A nanobody against the helical face of a CdiI immunity protein

The surface covered by this nanobody was built mostly from helices, with a run of acidic side chains lying beside exposed nonpolar and aromatic ones. It belonged to our target, a CdiI immunity protein domain-containing protein from Morganellaceae. Nothing was measured at the bench; every structure and every effect on binding was predicted by a model.

The target had this sequence: MAPIMRKNQLKQQKEKDQVADMNENIKLRLLENKDDLIEGTFCYSLFEESIFCPDLMTEFVEIAEFFLSYNNDLEIKQLLEWIISCVEQCFSSHHDENDYYHIKNYSIDIESKWENIWKPKLNYLLDIKGN

The starting nanobody had this one: DVQLVESGGGLVQAGGSLRLSCAASGFTFSEYSMYWGRQAPGKGREWVSGIFYATNRTYYADSVKGRFTISRDNAKNTLYLQMNNLKPEDTALYYCARHEEGVGLDFYWGQGTQVTVSS

Co-folded model of the target and the binder:
Amino acid sequence: MAPIMRKNQLKQQKEKDQVADMNENIKLRLLENKDDLIEGTFCYSLFEESIFCPDLMTEFVEIAEFFLSYNNDLEIKQLLEWIISCVEQCFSSHHDENDYYHIKNYSIDIESKWENIWKPKLNYLLDIKGN
Amino acid sequence: DVQLVESGGGLVQAGGSLRLSCAASGFTFSEYSMYWGRQAPGKGREWVSGIFYATNRTYYADSVKGRFTISRDNAKNTLYLQMNNLKPEDTALYYCARHEEGVGLDFYWGQGTQVTVSS
Repeated sequence: MAPIMRKNQLKQQKEKDQVADMNENIKLRLLENKDDLIEGTFCYSLFEESIFCPDLMTEFVEIAEFFLSYNNDLEIKQLLEWIISCVEQCFSSHHDENDYYHIKNYSIDIESKWENIWKPKLNYLLDIKGN
Repeated sequence: DVQLVESGGGLVQAGGSLRLSCAASGFTFSEYSMYWGRQAPGKGREWVSGIFYATNRTYYADSVKGRFTISRDNAKNTLYLQMNNLKPEDTALYYCARHEEGVGLDFYWGQGTQVTVSS
């Protein structure tokens, strides 16, 4: 009996399969950011609390990729564009000595991760076609 | 080398419970979101559950919500799936998966562990 050979053969044949997206809960979580009164979202943290939360941005980017890889969804892409614009404005305001708004937990590391990791990934997601 | 090794599958009667484990190595486990997928005979692979590393938020397919619980132990580099009130339609090969960094959506998959639920 050669069960290892059968498993290897099946694994090779199945590597191209992708599981269908998990669904509406992911889209609903993304869209909670449009309402800046919903606590526990990245936008609430940044706009209402003046805190750039790296964990919430990381979650947002990851679930946006999960969703948009299966769904060419204009509403979610418009949300991404809006969030990029808002984050850029928040950093611009933070660096403007005459602006009232400042990011309370600002660090060079946070802004560097935005410029080099999160923003480029969000821009990539705007260009994918989905299935 | 990224490795994901599932265990804990088996034969169980409907209404029973199993706990699956996925031992992870070759990467910093605590920095990655982890997922469970399954594939029933003659069907495509489907997502079952996920846990996001940054927030620990969990997601479930509607078919398992309320019956399955995903969890992780970062100190043991182990992902879990507690499966309660098992049904024959839960019969499948269960895989753990880690998101692959980079351009495009891709995953590292384990070899899978078989769960068979008899009526």

Residues are numbered sequentially along each chain, with no antibody numbering scheme. At the start, Ser33 and Tyr35 in the binder's CDR1 loop hydrogen-bonded to target Glu62. CDR2 lay along the target helix carrying Asp55, Thr58 and Glu59, and reached across to target Ile26 and Arg29. Binder Tyr35, framework Trp47, and Leu105 and Phe107 of CDR3 gathered around target Phe66, while CDR3 also reached target Lys121 and Tyr124. Each variant was made from the best design so far, which I will call the working design, and was compared with it.

We begin in CDR2. Under Tyr59Phe, predicted binding to the target was far worse. The binder's tyrosine had rested against target Ile26, and with phenylalanine in its place the model could not position the nanobody reliably. The substitution removed only a hydroxyl, and the contact with Ile26 did not explain so large a loss. The starting sequence remained the working design.

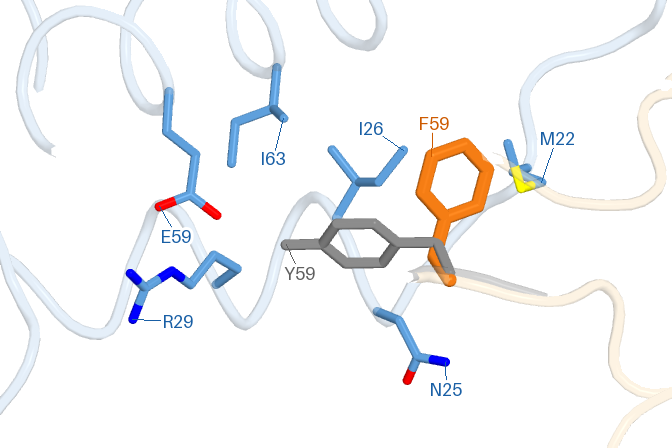
Tyr59Phe is laid onto the earlier design's pose, with the old side chain in gray, the new one in orange, and target Met22, Asn25, Ile26, Arg29, Glu59 and Ile63 in blue. Here and below, any dashes link polar atoms that lie close in one sampled model; the text counts only contacts that most of the models share.

Modelled binding under Arg57Ser, also in CDR2, was improved. The binder's arginine had formed a salt bridge with target Glu59, but it had also pressed against target Arg29, bringing positive charges together. Serine held on to Glu59 through a hydrogen bond, so the gain plausibly came from easing the repulsion while keeping a polar link. Elsewhere, binder Thr55 gained contact with target Asp55 and a hydrogen bond to target Glu59, and binder Lys65 bonded to target Asn25, although binder His99 lost its bond to target Glu65. This variant became the working design.

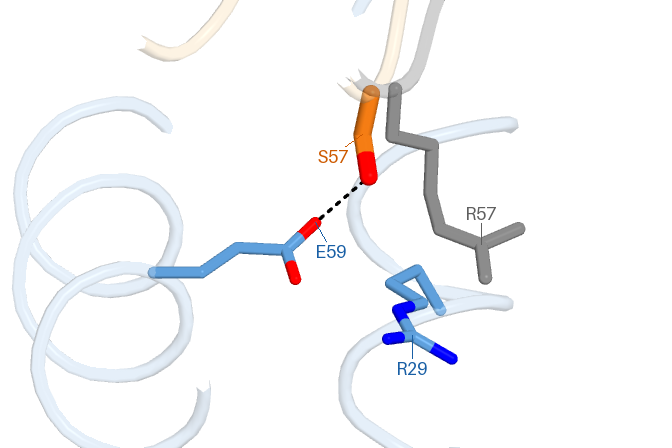
Arg57Ser is shown with target Arg29 and Glu59.

The predicted effect of Ala54Lys was that binding got much weaker. The small CDR2 alanine had sat against target Asp55 and Thr58, and the lysine variant had no dependable placement. A positive charge near an aspartate might look attractive, but there may have been room here for little more than a methyl group. Alanine stayed.

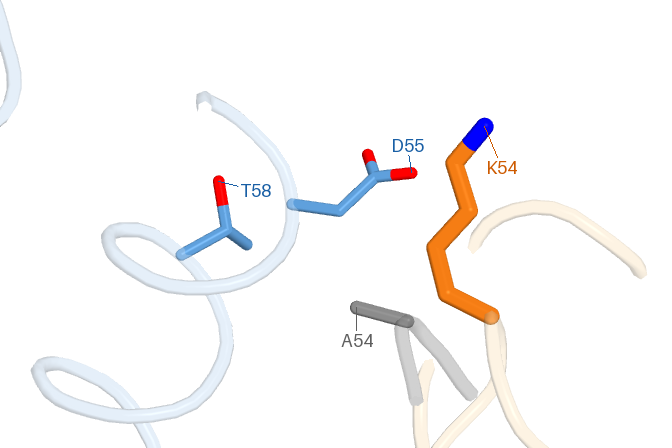
Ala54Lys is shown with target Asp55 and Thr58.

Against the target, the Phe107Leu variant was predicted to perform far worse than the working design. The CDR3 phenylalanine had leaned on target Phe66, and with leucine no convincing complex emerged. Leucine is hydrophobic too, which suggested that this contact depended on the size or flat shape of the ring. The substitution was dropped.

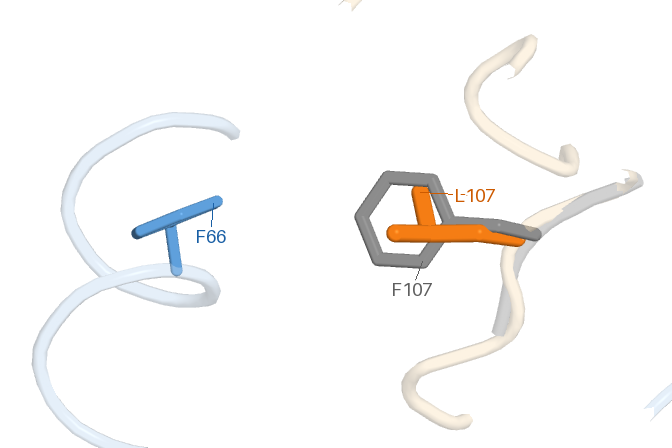
Phe107Leu is laid onto the earlier design's pose beside target Phe66.

Under Tyr59Asn, computed binding was far worse. In the working design, which now carried Ser57, binder Tyr59 lay against target Met22, Ile26, Arg29 and Ile63 and hydrogen-bonded to target Glu59. With asparagine, the model could not settle on a binding arrangement. A short polar amide was probably a poor cover for that broad, largely nonpolar patch, and tyrosine was kept.

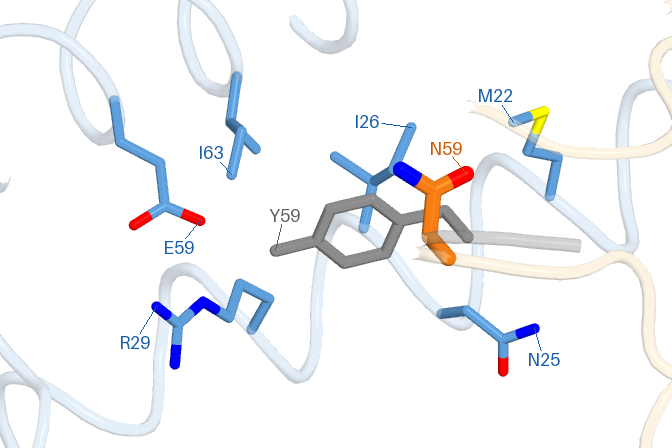
Tyr59Asn is shown with target Met22, Asn25, Ile26, Arg29, Glu59 and Ile63.

Predicted binding under Phe52Asn was severely impaired. This CDR2 phenylalanine had rested on target Glu62, whereas the asparagine variant could not be placed with any certainty. A glutamate has a hydrocarbon stem beneath its charged tip, and asparagine may have lacked the nonpolar bulk to cover it. The working design did not change.

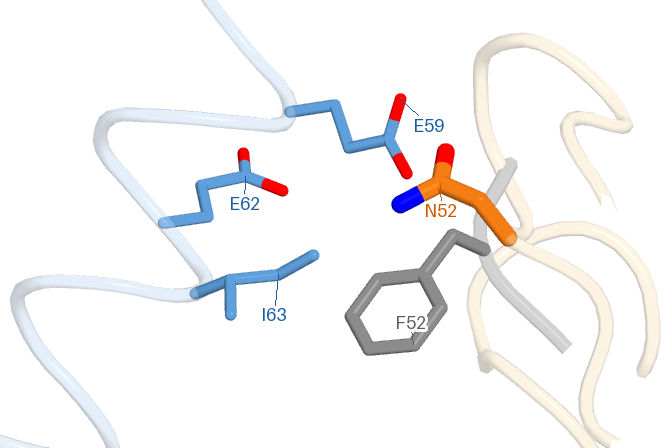
Phe52Asn is shown with target Glu59, Glu62 and Ile63.

In CDR1, the expected effect of Tyr35His was that binding got weaker. The tyrosine had touched target Met22 and Phe66, but histidine found no consistent partner. The nanobody shifted on the target, and binder Tyr59 also came away from target Met22. The smaller, more polar ring seemed unable to fill the same space, and it was not carried forward.

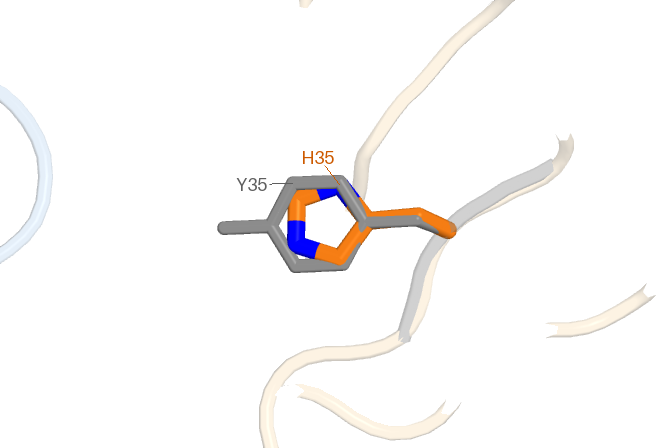
Tyr35His is shown with the old binder laid onto the new pose and no target residue near enough to draw.

The Tyr35Phe variant performed worse than the working design in the prediction. Phenylalanine kept the tyrosine's contacts with target Met22 and Phe66, and binder Tyr53 gained one with target Glu62. However, hydrogen bonds were lost between binder Tyr59 and target Glu59, and between the backbone of binder Gly104 and target Tyr124. The Tyr35 hydroxyl may therefore have helped to seat the nanobody, although its bond to Glu62 in the starting design was not a steady feature at this stage. Tyrosine stayed.

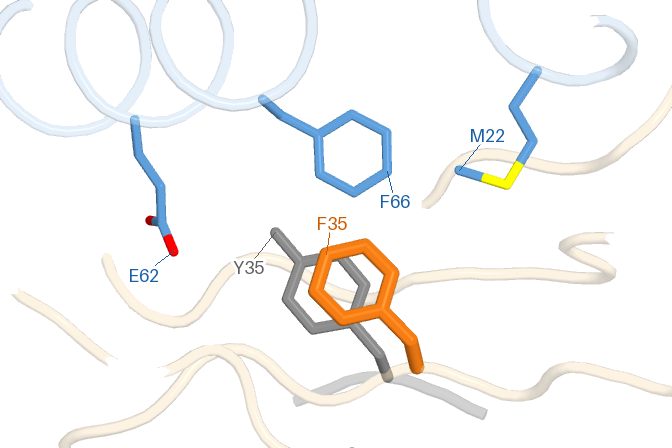
Tyr35Phe is shown with target Met22, Glu62 and Phe66.

Under Phe52Glu, modelled binding was far worse. The binder's ring had lain against target Glu62, and with glutamate there was no trustworthy pose to inspect. As with asparagine, nonpolar surface was removed, and this time a negative charge beside target Glu59 and Glu62 probably added repulsion. The variant was set aside.

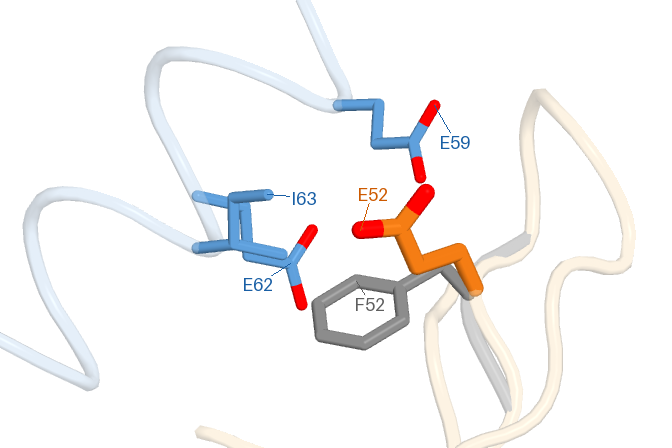
Phe52Glu is laid onto the earlier design's pose beside target Glu59, Glu62 and Ile63.

Computed binding under Glu101Tyr, in CDR3, was improved. The binder's glutamate had made no lasting contact, and the tyrosine only grazed target Glu62. Nearby, binder His99 gained a hydrogen bond to that same residue, while the backbone of binder Gly104 lost its bond to target Tyr124. A small adjustment of the loop may have helped, but these contacts did not clearly account for the gain. Tyr101 joined Ser57 in the working design.

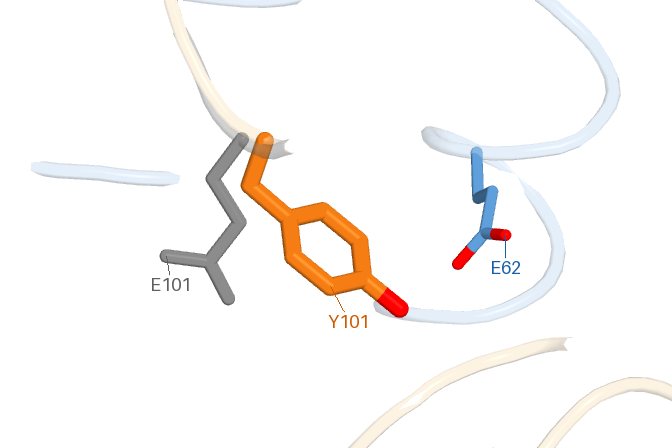
Glu101Tyr is shown with target Glu62.

The predicted effect of Leu105Ile was that binding got much weaker. The CDR3 leucine had nestled against target Phe66, Ser69 and Tyr70. Isoleucine touched target Glu65 and Ser69 and no longer reached the aromatic rings. Binder Tyr101 gained a hydrogen bond to target Glu62 as binder His99 lost its own. Leucine and isoleucine are isomers, so the likely problem was shape, with a branch next to the backbone putting the bulk in a less useful place. Leucine was retained.

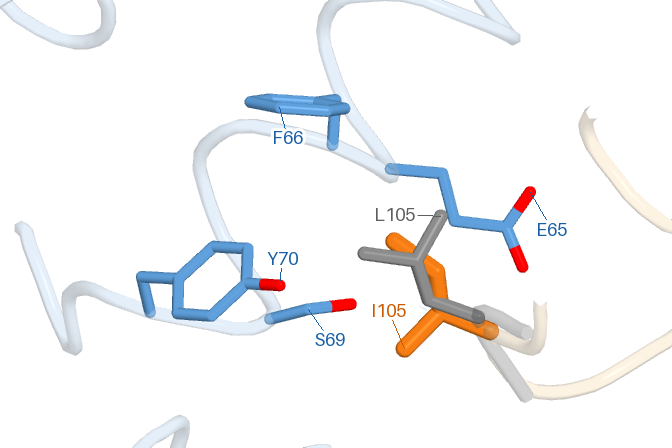
Leu105Ile is shown with target Glu65, Phe66, Ser69 and Tyr70.

The Tyr59Phe variant, this time made with Ser57 and Tyr101 present, was predicted to perform about on par with the working design. Phenylalanine stayed against target Ile26, Arg29 and Ile63, while giving up target Met22 and the hydrogen bond to target Glu59. Binder Thr55 picked up contact with target Leu56, and binder Tyr101 settled against target Glu62. The same substitution had been very costly in the starting design, so the need for this hydroxyl apparently depended on the rest of the binder. With no gain, Tyr59 stayed.

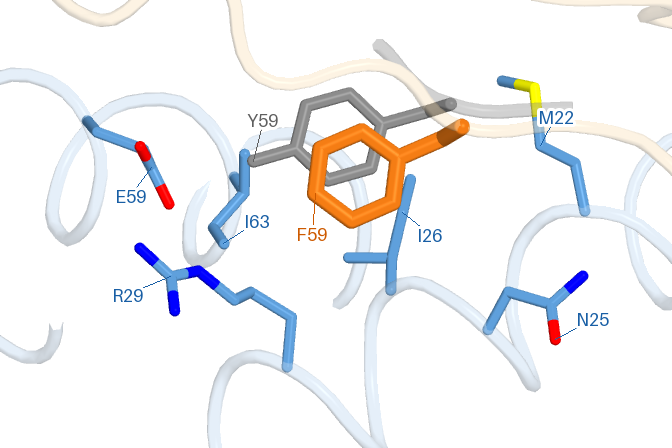
Tyr59Phe is shown with target Met22, Asn25, Ile26, Arg29, Glu59 and Ile63.

Under Phe107Tyr, expected binding was far worse. Where phenylalanine had met target Phe66, tyrosine held no stable contact, and the nanobody moved. Binder Leu105 lost target Phe66 and Tyr70, and binder His99 lost its hydrogen bond to target Glu62. The added hydroxyl was probably too bulky or too polar for this nonpolar cluster. Phenylalanine remained.

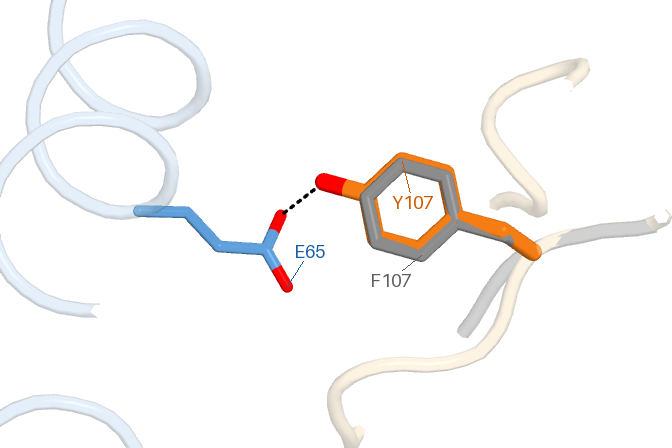
Phe107Tyr is shown near target Glu65, with the old binder laid onto the new pose.

Modelled binding under Phe107Val was severely impaired. In place of a complex with the binder's ring against target Phe66, the model offered no reliable arrangement. Valine was presumably too short to span the gap. Taken with leucine and tyrosine, it pointed to a site suited to a plain aromatic ring, and the working design kept Phe107.

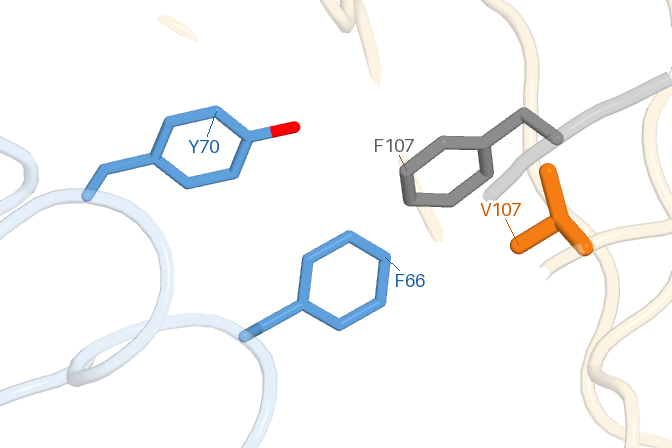
Phe107Val is shown with target Phe66 and Tyr70.

The computed effect of Phe52Ile was that binding got much stronger. In the working design, the binder's phenylalanine lay across target Thr58, Glu59 and Glu62. Isoleucine kept the glutamate contacts and exchanged Thr58 for target Ile63. A compact, branched hydrocarbon seemed to fit this helix better, reaching a nonpolar partner that the ring had missed. That reading also agreed with the poor showing of asparagine and glutamate here. Ile52 entered the working design.

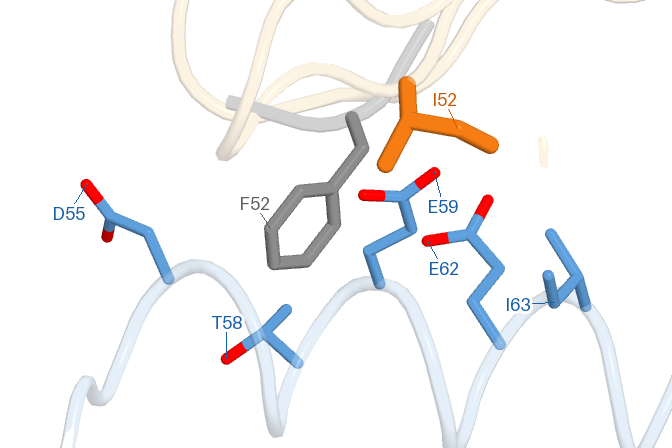
Phe52Ile is shown with target Asp55, Thr58, Glu59, Glu62 and Ile63.

Against the target, the Tyr101Asp variant was predicted to perform about as well as the working design. The tyrosine had only brushed target Glu62, aspartate had no regular partner, and binder His99 lost its hydrogen bond to Glu62. Since an acidic residue was tolerated here, neither charge removal nor the His99 bond was a secure explanation for the earlier gain from Glu101Tyr. Tyrosine was kept.

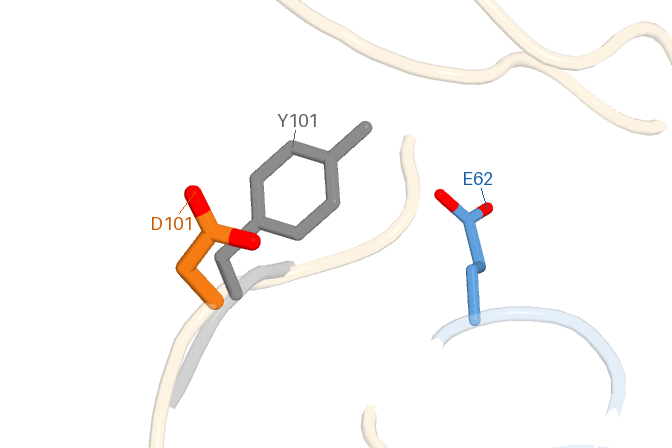
Tyr101Asp is shown with target Glu62.

The best design of the series thus carried Phe52Ile + Arg57Ser + Glu101Tyr. Its predicted binding was far better than that of the start, and its interface was modelled with confidence.

Its sequence was: DVQLVESGGGLVQAGGSLRLSCAASGFTFSEYSMYWGRQAPGKGREWVSGIIYATNSTYYADSVKGRFTISRDNAKNTLYLQMNNLKPEDTALYYCARHEYGVGLDFYWGQGTQVTVSS

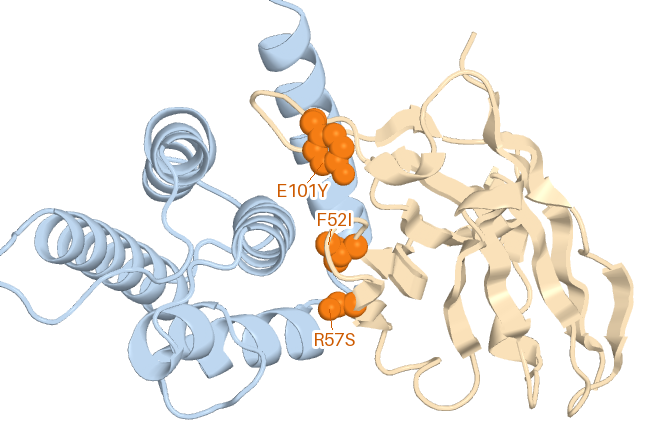
The whole final complex is shown with the target in pale blue, the binder in pale orange, and the side chains that differ from the start as orange spheres.

So what did this target want from a binder? Around target Phe66 and Tyr70, the predictions favored closely matched nonpolar shapes: phenylalanine at binder position 107, leucine at 105 and tyrosine at 35. Even near relatives fared worse at those positions. Binder Trp47 belonged to the same cluster but was never varied. Over target Ile26 and Ile63, the predictions favored an aromatic ring at binder position 59, with tyrosine the safer choice and phenylalanine tolerated only in the later background.

Along the acidic helix, they favored isoleucine at binder position 52, alanine over lysine at 54, and a small neutral hydrogen-bonding residue, serine, at 57. Tyrosine was preferred to glutamate at binder position 101, though aspartate later did about as well. The things to avoid, according to the predictions, were short polar side chains at 52 and 59, a long charged one at 54, a positive charge beside target Arg29, and changes of shape around target Phe66.